# Shaping an antibody Fv against a DUF2835 protein

A histidine on a surface loop is the landmark of this site, which also takes in neighbouring helices and strands. The target is a DUF2835 domain-containing protein from Thiohalophilus sp., possibly just one domain of it.

Target sequence: MQQITFSLDLSGGQCEKYYAGRVRYVQVQSDDGRQVRFPARALLPYIGHDGVYGRFVLQLDAGNRLIALERLC

Starting Fv: VH: QVQLVQSGAEVKKPGSSVKVSCKASGYTFTSLYFNWVRQAPGQGLEWIGQISLYDGKTNYNAKFQGRVTITVDKSTTTAYMELSSLRSEDTAVYFCAGETSDAGTGAMFYWGQGTTVTVSS VL: DIQMTQSPSSLSASVGDRVTITCKASQDISNYLAWYQQKPGKAPKFLIYYAKLPAWGVPDRFSGSGSGTDFTLTISSLQPEDFATYFCQQIRSTPWTFGQGTKLEIK

In silico complex, binder last:
Amino acid sequence: MQQITFSLDLSGGQCEKYYAGRVRYVQVQSDDGRQVRFPARALLPYIGHDGVYGRFVLQLDAGNRLIALERLC
Amino acid sequence: QVQLVQSGAEVKKPGSSVKVSCKASGYTFTSLYFNWVRQAPGQGLEWIGQISLYDGKTNYNAKFQGRVTITVDKSTTTAYMELSSLRSEDTAVYFCAGETSDAGTGAMFYWGQGTTVTVSS
Amino acid sequence: DIQMTQSPSSLSASVGDRVTITCKASQDISNYLAWYQQKPGKAPKFLIYYAKLPAWGVPDRFSGSGSGTDFTLTISSLQPEDFATYFCQQIRSTPWTFGQGTKLEIK
């Protein structure tokens, strides 16, 4: 199991592309500099009316499949 | 993955009270709102109220104000809903539902299994 | 309070049909609408966020549309497992309010 940490600071307007399904993946830069992609639908429980903000962890299996996306703060 | 597990079914007499619990598990929560929603037999969904795990702030549907108390125990990540002065029309399945957004949007991504409360004489 | 009105109250359709369910808000709620599916004896399952955004695990045949006061849930090719009751919910402001539900029956 691999854990990758990162920050999100996305306004409601920046989340709009996920509303229409035009962008199926979110791409972020991890704290250690890697470019990481995960399904946009995994973010939905954390999106508020003003967007999504905070610190997150991706938990991945040995094949780099998403196990969980969790908010840290 | 967030899981919500509720207490078991209750049979109550009119005029009494009921207290239903809802335990959240799955990971460490930094933001969680517990919502309580009921469904009378053959009917739709009716929101009762909510509580923030973070600050304990409640918001009640005015229909239930004065009869409902929602509380939370942070140490066990458990919410409680107590409804008093029960009537036969309070017979319903009571769901807890959770949301993990910072501000609470009403979008209820996680649901408990429901608790049947039957009020009969 | 914001009232949510669904139509139809019930609907019969065959496997493979395209099904639409409508939801009307009593005032402008922008895109602040959610859809839920509930099978008999089960808790509701979250389907659609912000009118159009499917949740994880929701099949591609489910789509949402609309803004303001008029919203539609579409199932593009009905499957046997889609037999359920569907609810809309405004997520604009408290008190959170739901439509009365649309029961979808498979012929």
């Amino acid at each position: 199991m691999q854990q990758i940490t990162f920050s999100l600071d996305l306004s409601g307007g920046q989340c709009e592309k996920y509303y229409a399904g035009r962008v199926r993946y979110v791409q972020v830069q991890s704290d250690d500099g890697r470019q990481v992609r995960f399904p946009a639908r995994a973010l939905l429980p954390y999106i508020g009316h003003d967007g999504v903000y905070g610190r997150f962890v991706l938990q991945l299996d040995a094949g780099n499949r998403l196990i969980a996306l969790e908010r840290l703060c | 993955q967030v899981q919500l597990v509720q207490s078991g079914a209750e049979v109550k007499k009119p005029g009494s009270s009921v207290k239903v619990s809802c335990k959240a598990s799955g990971y460490t929560f930094t933001s969680l709102y517990f919502n309580w929603v009921r469904q009378a037999p053959g009917q739709g969904l009716e929101w009762i109220g909510q509580i923030s795990l973070y600050d304990g702030k409640t918001n009640y549907n005015a229909k239930f104000q004065g009869r409902v108390t929602i509380t939370v125990d942070k140490s066990t990540t458990t919410a409680y809903m107590e409804l008093s002065s029960l009537r036969s029309e309070d017979t319903a399945v009571y769901f807890c539902a959770g949301e993990t957004s910072d501000a609470g949007t009403g979008a209820m991504f996680y649901w408990g299994q429901g608790t049947t409360v039957t009020v009969s004489s | 309070d914001i009232q949510m009105t669904q139509s139809p109250s019930s609907l019969s359709a065959s496997v493979g049909d395209r099904v639409t369910i409508t939801c009307k808000a009593s005032q402008d709620i922008s895109n602040y609408l959610a859809w839920y599916q509930q099978k008999p004896g089960k808790a509701p399952k979250f389907l659609i966020y912000y009118a159009k955004l499917p949740a994880w695990g929701v099949p591609d045949r489910f789509s949402g549309s609309g803004s303001g006061t008029d919203f539609t849930l579409t199932i593009s090719s009905l499957q046997p497992e889609d037999f359920a009751t569907y609810f809309c919910q405004q997520i604009r402001s408290t008190p959170w309010t739901f439509g009365q539900g649309t029961k979808l029956e498979i012929k």

All structures and binding effects here come from prediction, and none from bench measurement. H: and L: mark the binder's heavy and light chains, unprefixed residues belong to the target, and numbering is sequential along each chain. Each variant is built on the running best, initially the starting Fv.

## The histidine loop and the helices

H:T105D changes a CDR-H3 threonine that rests against G48 and H49. It is predicted to impair binding severely. No reliable pose emerges, but a plausible reason is that a carboxylate pays heavily for shedding water against this loop.

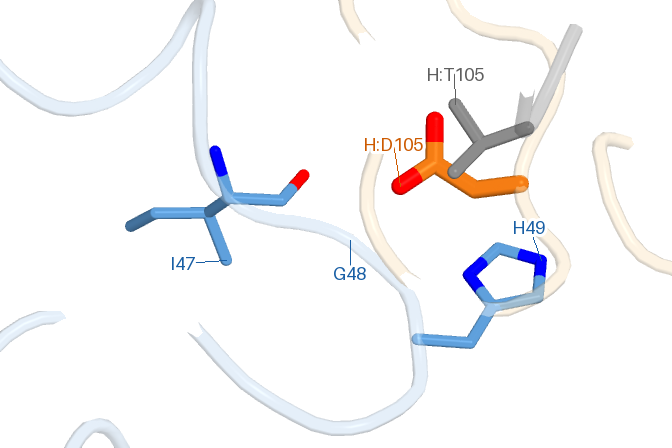
H:T105D laid onto the earlier pose beside I47, G48 and H49, with the old side chain gray, the new one orange and target residues blue. Each close-up shows one of several predicted models, with close polar atoms joined by dashes; only those that persist from model to model count as bonds in the text.

L:A55D replaces a CDR-L2 alanine that only grazes R41 and L44. In the model, this variant performs far worse than the running best, and its placement is uncertain. Despite the nearby arginine, there may be no room for a charge beside greasy L44.

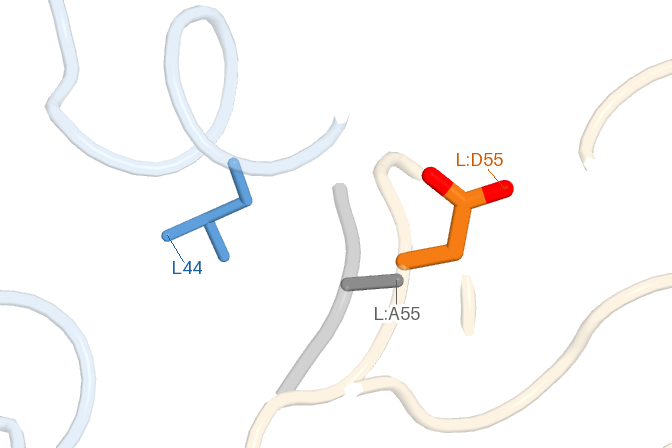
L:A55D near L44.

L:W56L shrinks a CDR-L2 tryptophan lying against R41 and A42. The variant is predicted to be about as good a binder as the running best. Leucine keeps R41 and gives up A42, suggesting that the full ring is dispensable. Tryptophan stays.

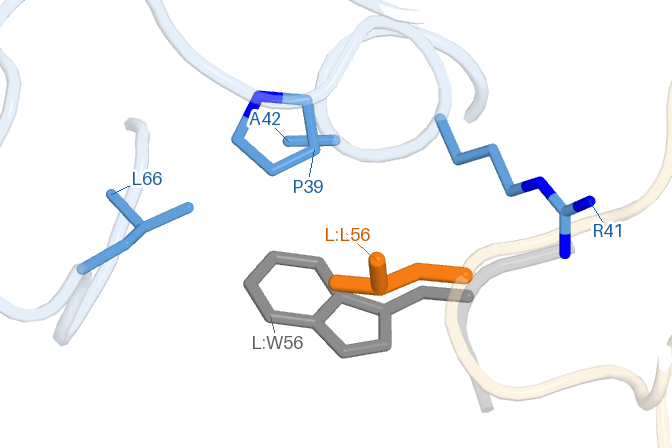
L:W56L with P39, R41, A42 and L66.

L:L53W enlarges a CDR-L2 leucine that meets Y18, Y19 and L44. Its computed effect on binding is an improvement. Tryptophan keeps Y19 and L44, trading Y18 for C15, E16 and I47. The broad ring probably covers more of this largely hydrophobic patch, and the variant becomes the running best.

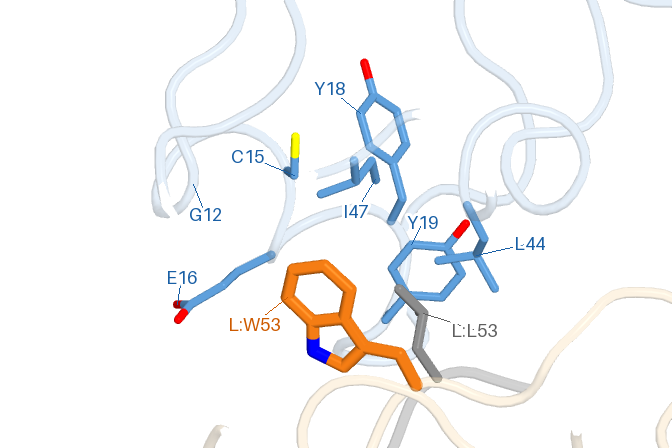
L:L53W among C15, E16, Y18, Y19, L44 and I47.

L:R92Y swaps a CDR-L3 arginine that just brushes H49. With it applied, predicted binding drops steeply. The model finds no trustworthy pose, and so faint an original contact doesn't explain the loss.

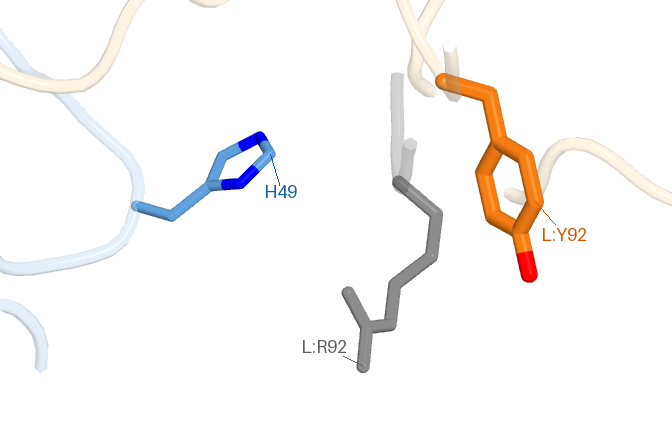
L:R92Y beside H49.

## Around L44, P45 and H49

H:F109G removes a CDR-H3 ring that lies on L44 and P45. This is expected to impair binding greatly, and no dependable complex is modelled. Glycine likely leaves those nonpolar residues uncovered, and may loosen the binder's loop too.

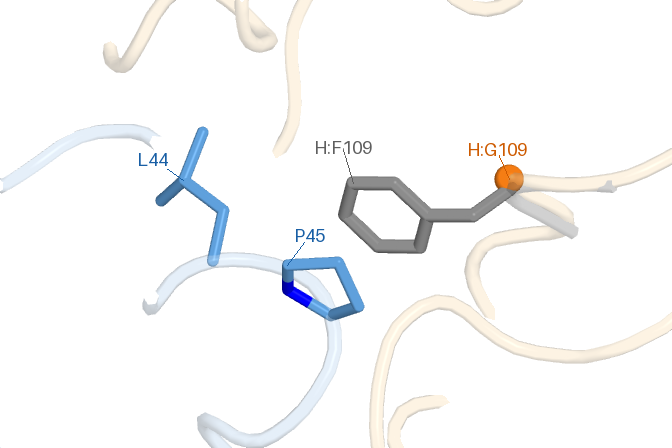
H:F109G laid onto the earlier pose, with L44 and P45.

H:S101T adds a methyl group to a CDR-H3 residue whose backbone hydrogen-bonds to that of P45. The variant's predicted performance is worse than the running best's. Threonine leans on Y46 and G48, but the hydrogen bond disappears, perhaps because branching pushes the backbone out of position.

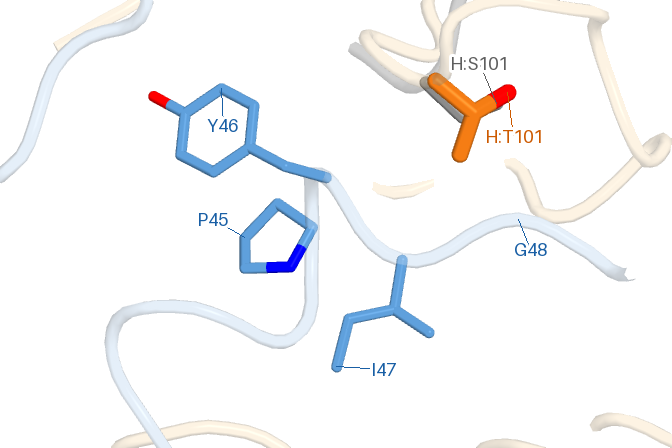
H:S101T with P45, Y46, I47 and G48.

L:W53V revisits the tryptophan spanning C15, E16, Y19, L44 and I47. It is modelled as a far worse binder than the running best. Valine reaches only Y19 and L44, and a new contact between H:T30 and C73 doesn't compensate. Taken with leucine, this suggests that the position rewards reach and surface area.

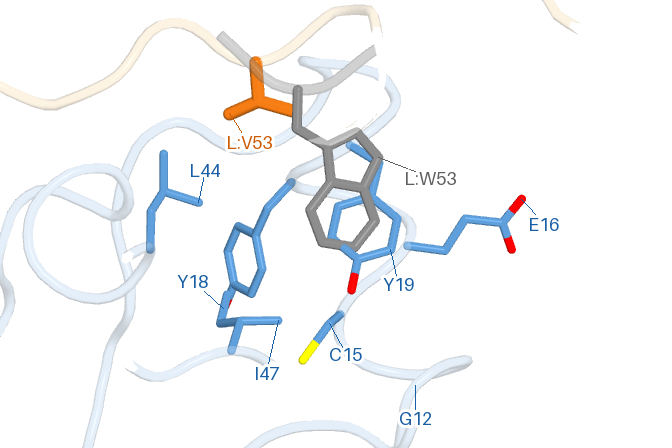
L:W53V among C15, E16, Y19, L44 and I47.

L:I91A trims a CDR-L3 isoleucine that presses on H49 and hydrogen-bonds to it through its own backbone. The computed effect is a large reduction in binding. Alanine hardly reaches H49, L:Y49 loses its hold on I47, and L:Y50 loses its bond to the H49 backbone. L:F46 and L:Y50 pick up contacts with L44, and L:Y50 with I47, to no net benefit. Isoleucine's bulk seems to keep the surrounding network aligned.

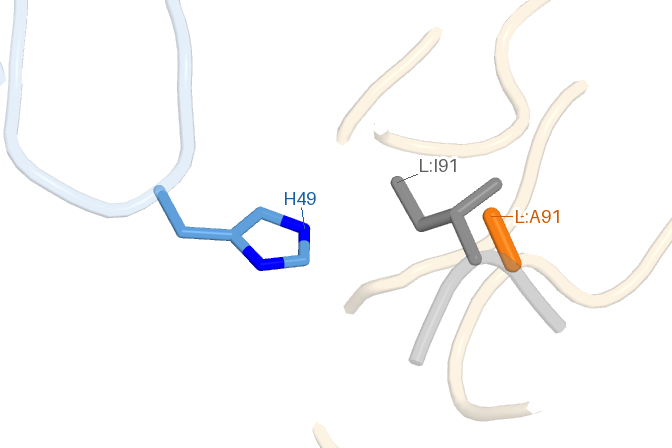
L:I91A next to H49.

## The strands and the edges of the site

H:D102N neutralizes a CDR-H3 aspartate that lies against R71 and forms a salt bridge with it. With this substitution, predicted binding goes up. Asparagine hydrogen-bonds to R71, rests on Y53 and bonds to the Y53 backbone, while the backbone of H:T100 gains a bond to R71. An amide can donate as well as accept hydrogen bonds, which may be worth more here than the charge. This becomes the running best.

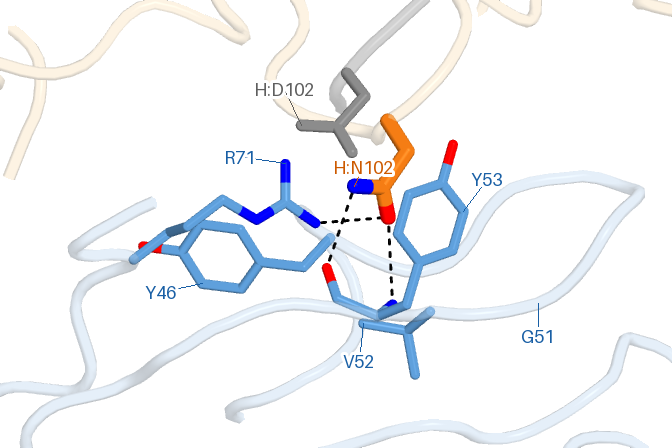
H:D102N with Y46, G51, V52, Y53 and R71.

H:Y110W enlarges a CDR-H3 tyrosine in only glancing contact with P45. It is predicted to impair binding. Tryptophan does settle onto P45, so the contacts don't account for the loss.

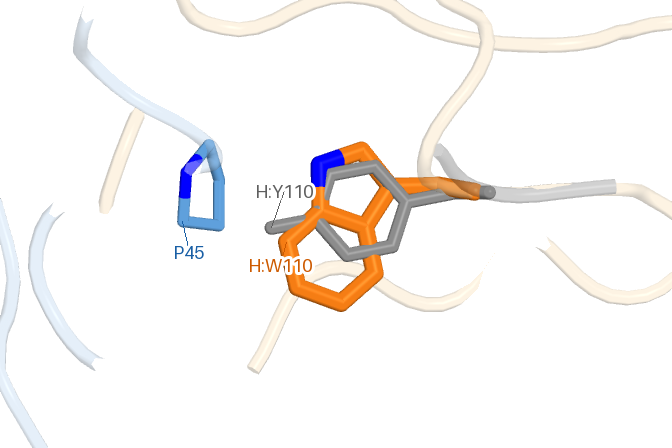
H:Y110W beside P45.

H:F29W alters a CDR-H1 phenylalanine resting on R71. In the model, it performs roughly on par with the running best. Tryptophan makes no consistent target contact, so this packing probably contributes little. Phenylalanine is retained.

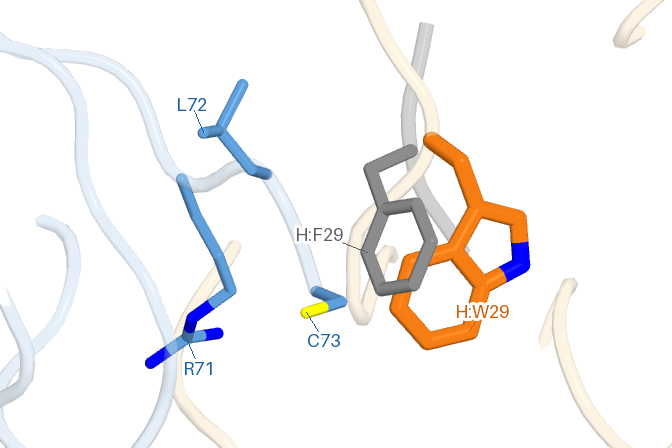
H:F29W near R71, L72 and C73.

L:N31D puts a charge on a CDR-L1 asparagine that skims Y19. The variant is predicted to be a far worse binder than the running best. Aspartate skims Y19 just as lightly, so contacts offer no explanation. Repulsion from E16, in the same stretch of the target, is only a guess.

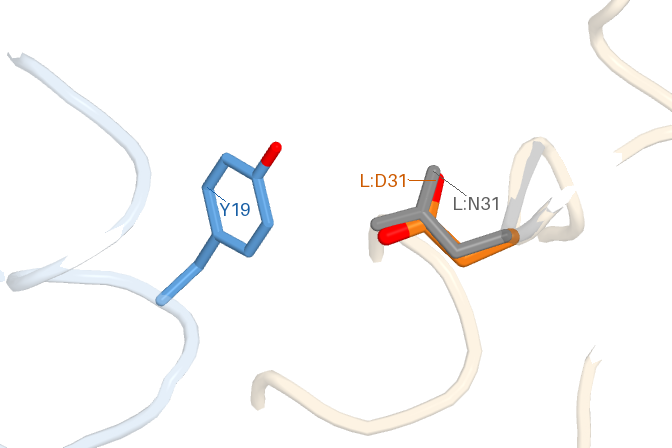
L:N31D near Y19.

H:Y27F removes the hydroxyl from a CDR-H1 tyrosine that hydrogen-bonded to Y46 in the starting design but now only brushes Y46 and R71. The computed effect on binding is a reduction. Phenylalanine grazes E70, and the backbones of H:T28, H:F29 and H:T30 gain hydrogen bonds to E70. The hydroxyl may help position the loop, though the contacts alone leave the loss unexplained.

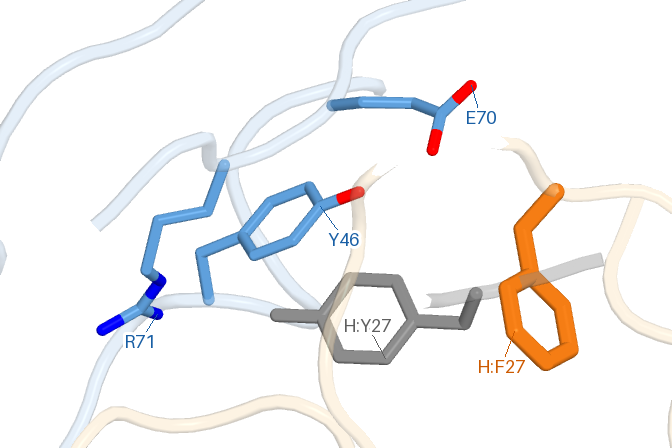
H:Y27F with Y46, E70 and R71.

H:Y110R returns to the tyrosine at the fringe of P45. With arginine there, predicted binding falls sharply, even though it forms a salt bridge with E70 and H:T30 gains contact with R71. Since tryptophan also loses ground, tyrosine may be supporting the binder's own loop shape.

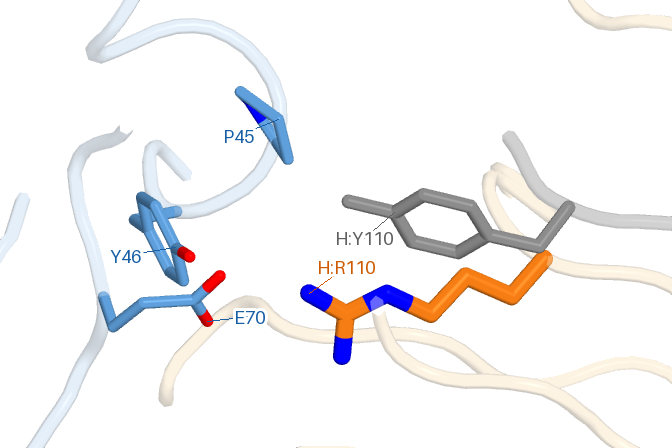
H:Y110R with P45, Y46 and E70.

## The whole interface

The best design overall carries L:L53W and H:D102N. It is predicted to bind far better than the starting Fv, with a confidently modelled interface. In this complex L:W53 contacts Y18, Y19, A40, R41, L44 and I47, a somewhat shifted set from when it was introduced.

Final Fv: VH: QVQLVQSGAEVKKPGSSVKVSCKASGYTFTSLYFNWVRQAPGQGLEWIGQISLYDGKTNYNAKFQGRVTITVDKSTTTAYMELSSLRSEDTAVYFCAGETSNAGTGAMFYWGQGTTVTVSS VL: DIQMTQSPSSLSASVGDRVTITCKASQDISNYLAWYQQKPGKAPKFLIYYAKWPAWGVPDRFSGSGSGTDFTLTISSLQPEDFATYFCQQIRSTPWTFGQGTKLEIK

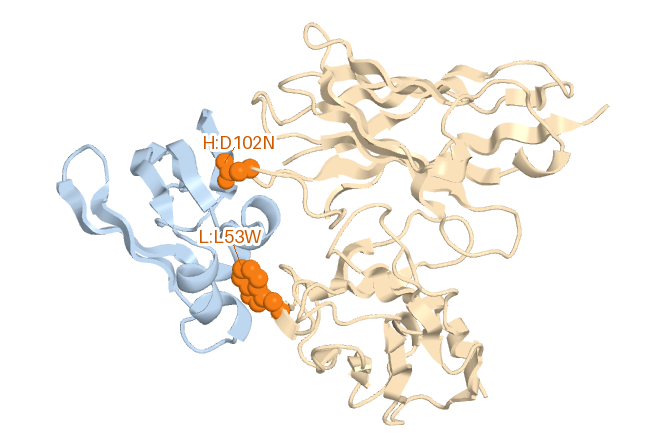
The final complex, with the target pale blue, the binder pale orange and the side chains of L:L53W and H:D102N as orange spheres.

The predictions favor broad hydrophobic cover on the helices: tryptophan at L:53 over Y19, L44 and I47, and phenylalanine at H:109 over L44 and P45. Along the I47–H49 loop they favor keeping threonine at H:105 and isoleucine at L:91, alongside L:Y32, L:Y49 and L:Y50, which contact the loop but were never varied. Serine at H:101 preserves the backbone bond to P45, and a neutral amide at H:102 suits Y53 and R71. L:56 tolerates leucine, and H:29 tolerates tryptophan.

The predictions disfavor aspartate at H:105, L:55 and L:31, shrinking L:53, L:91 or H:109, and branching at H:101. They also favor leaving L:R92, H:Y27 and H:Y110 in place despite their faint contacts, since extra packing, hydrogen bonds or a salt bridge at the edge of this site need not improve predicted binding.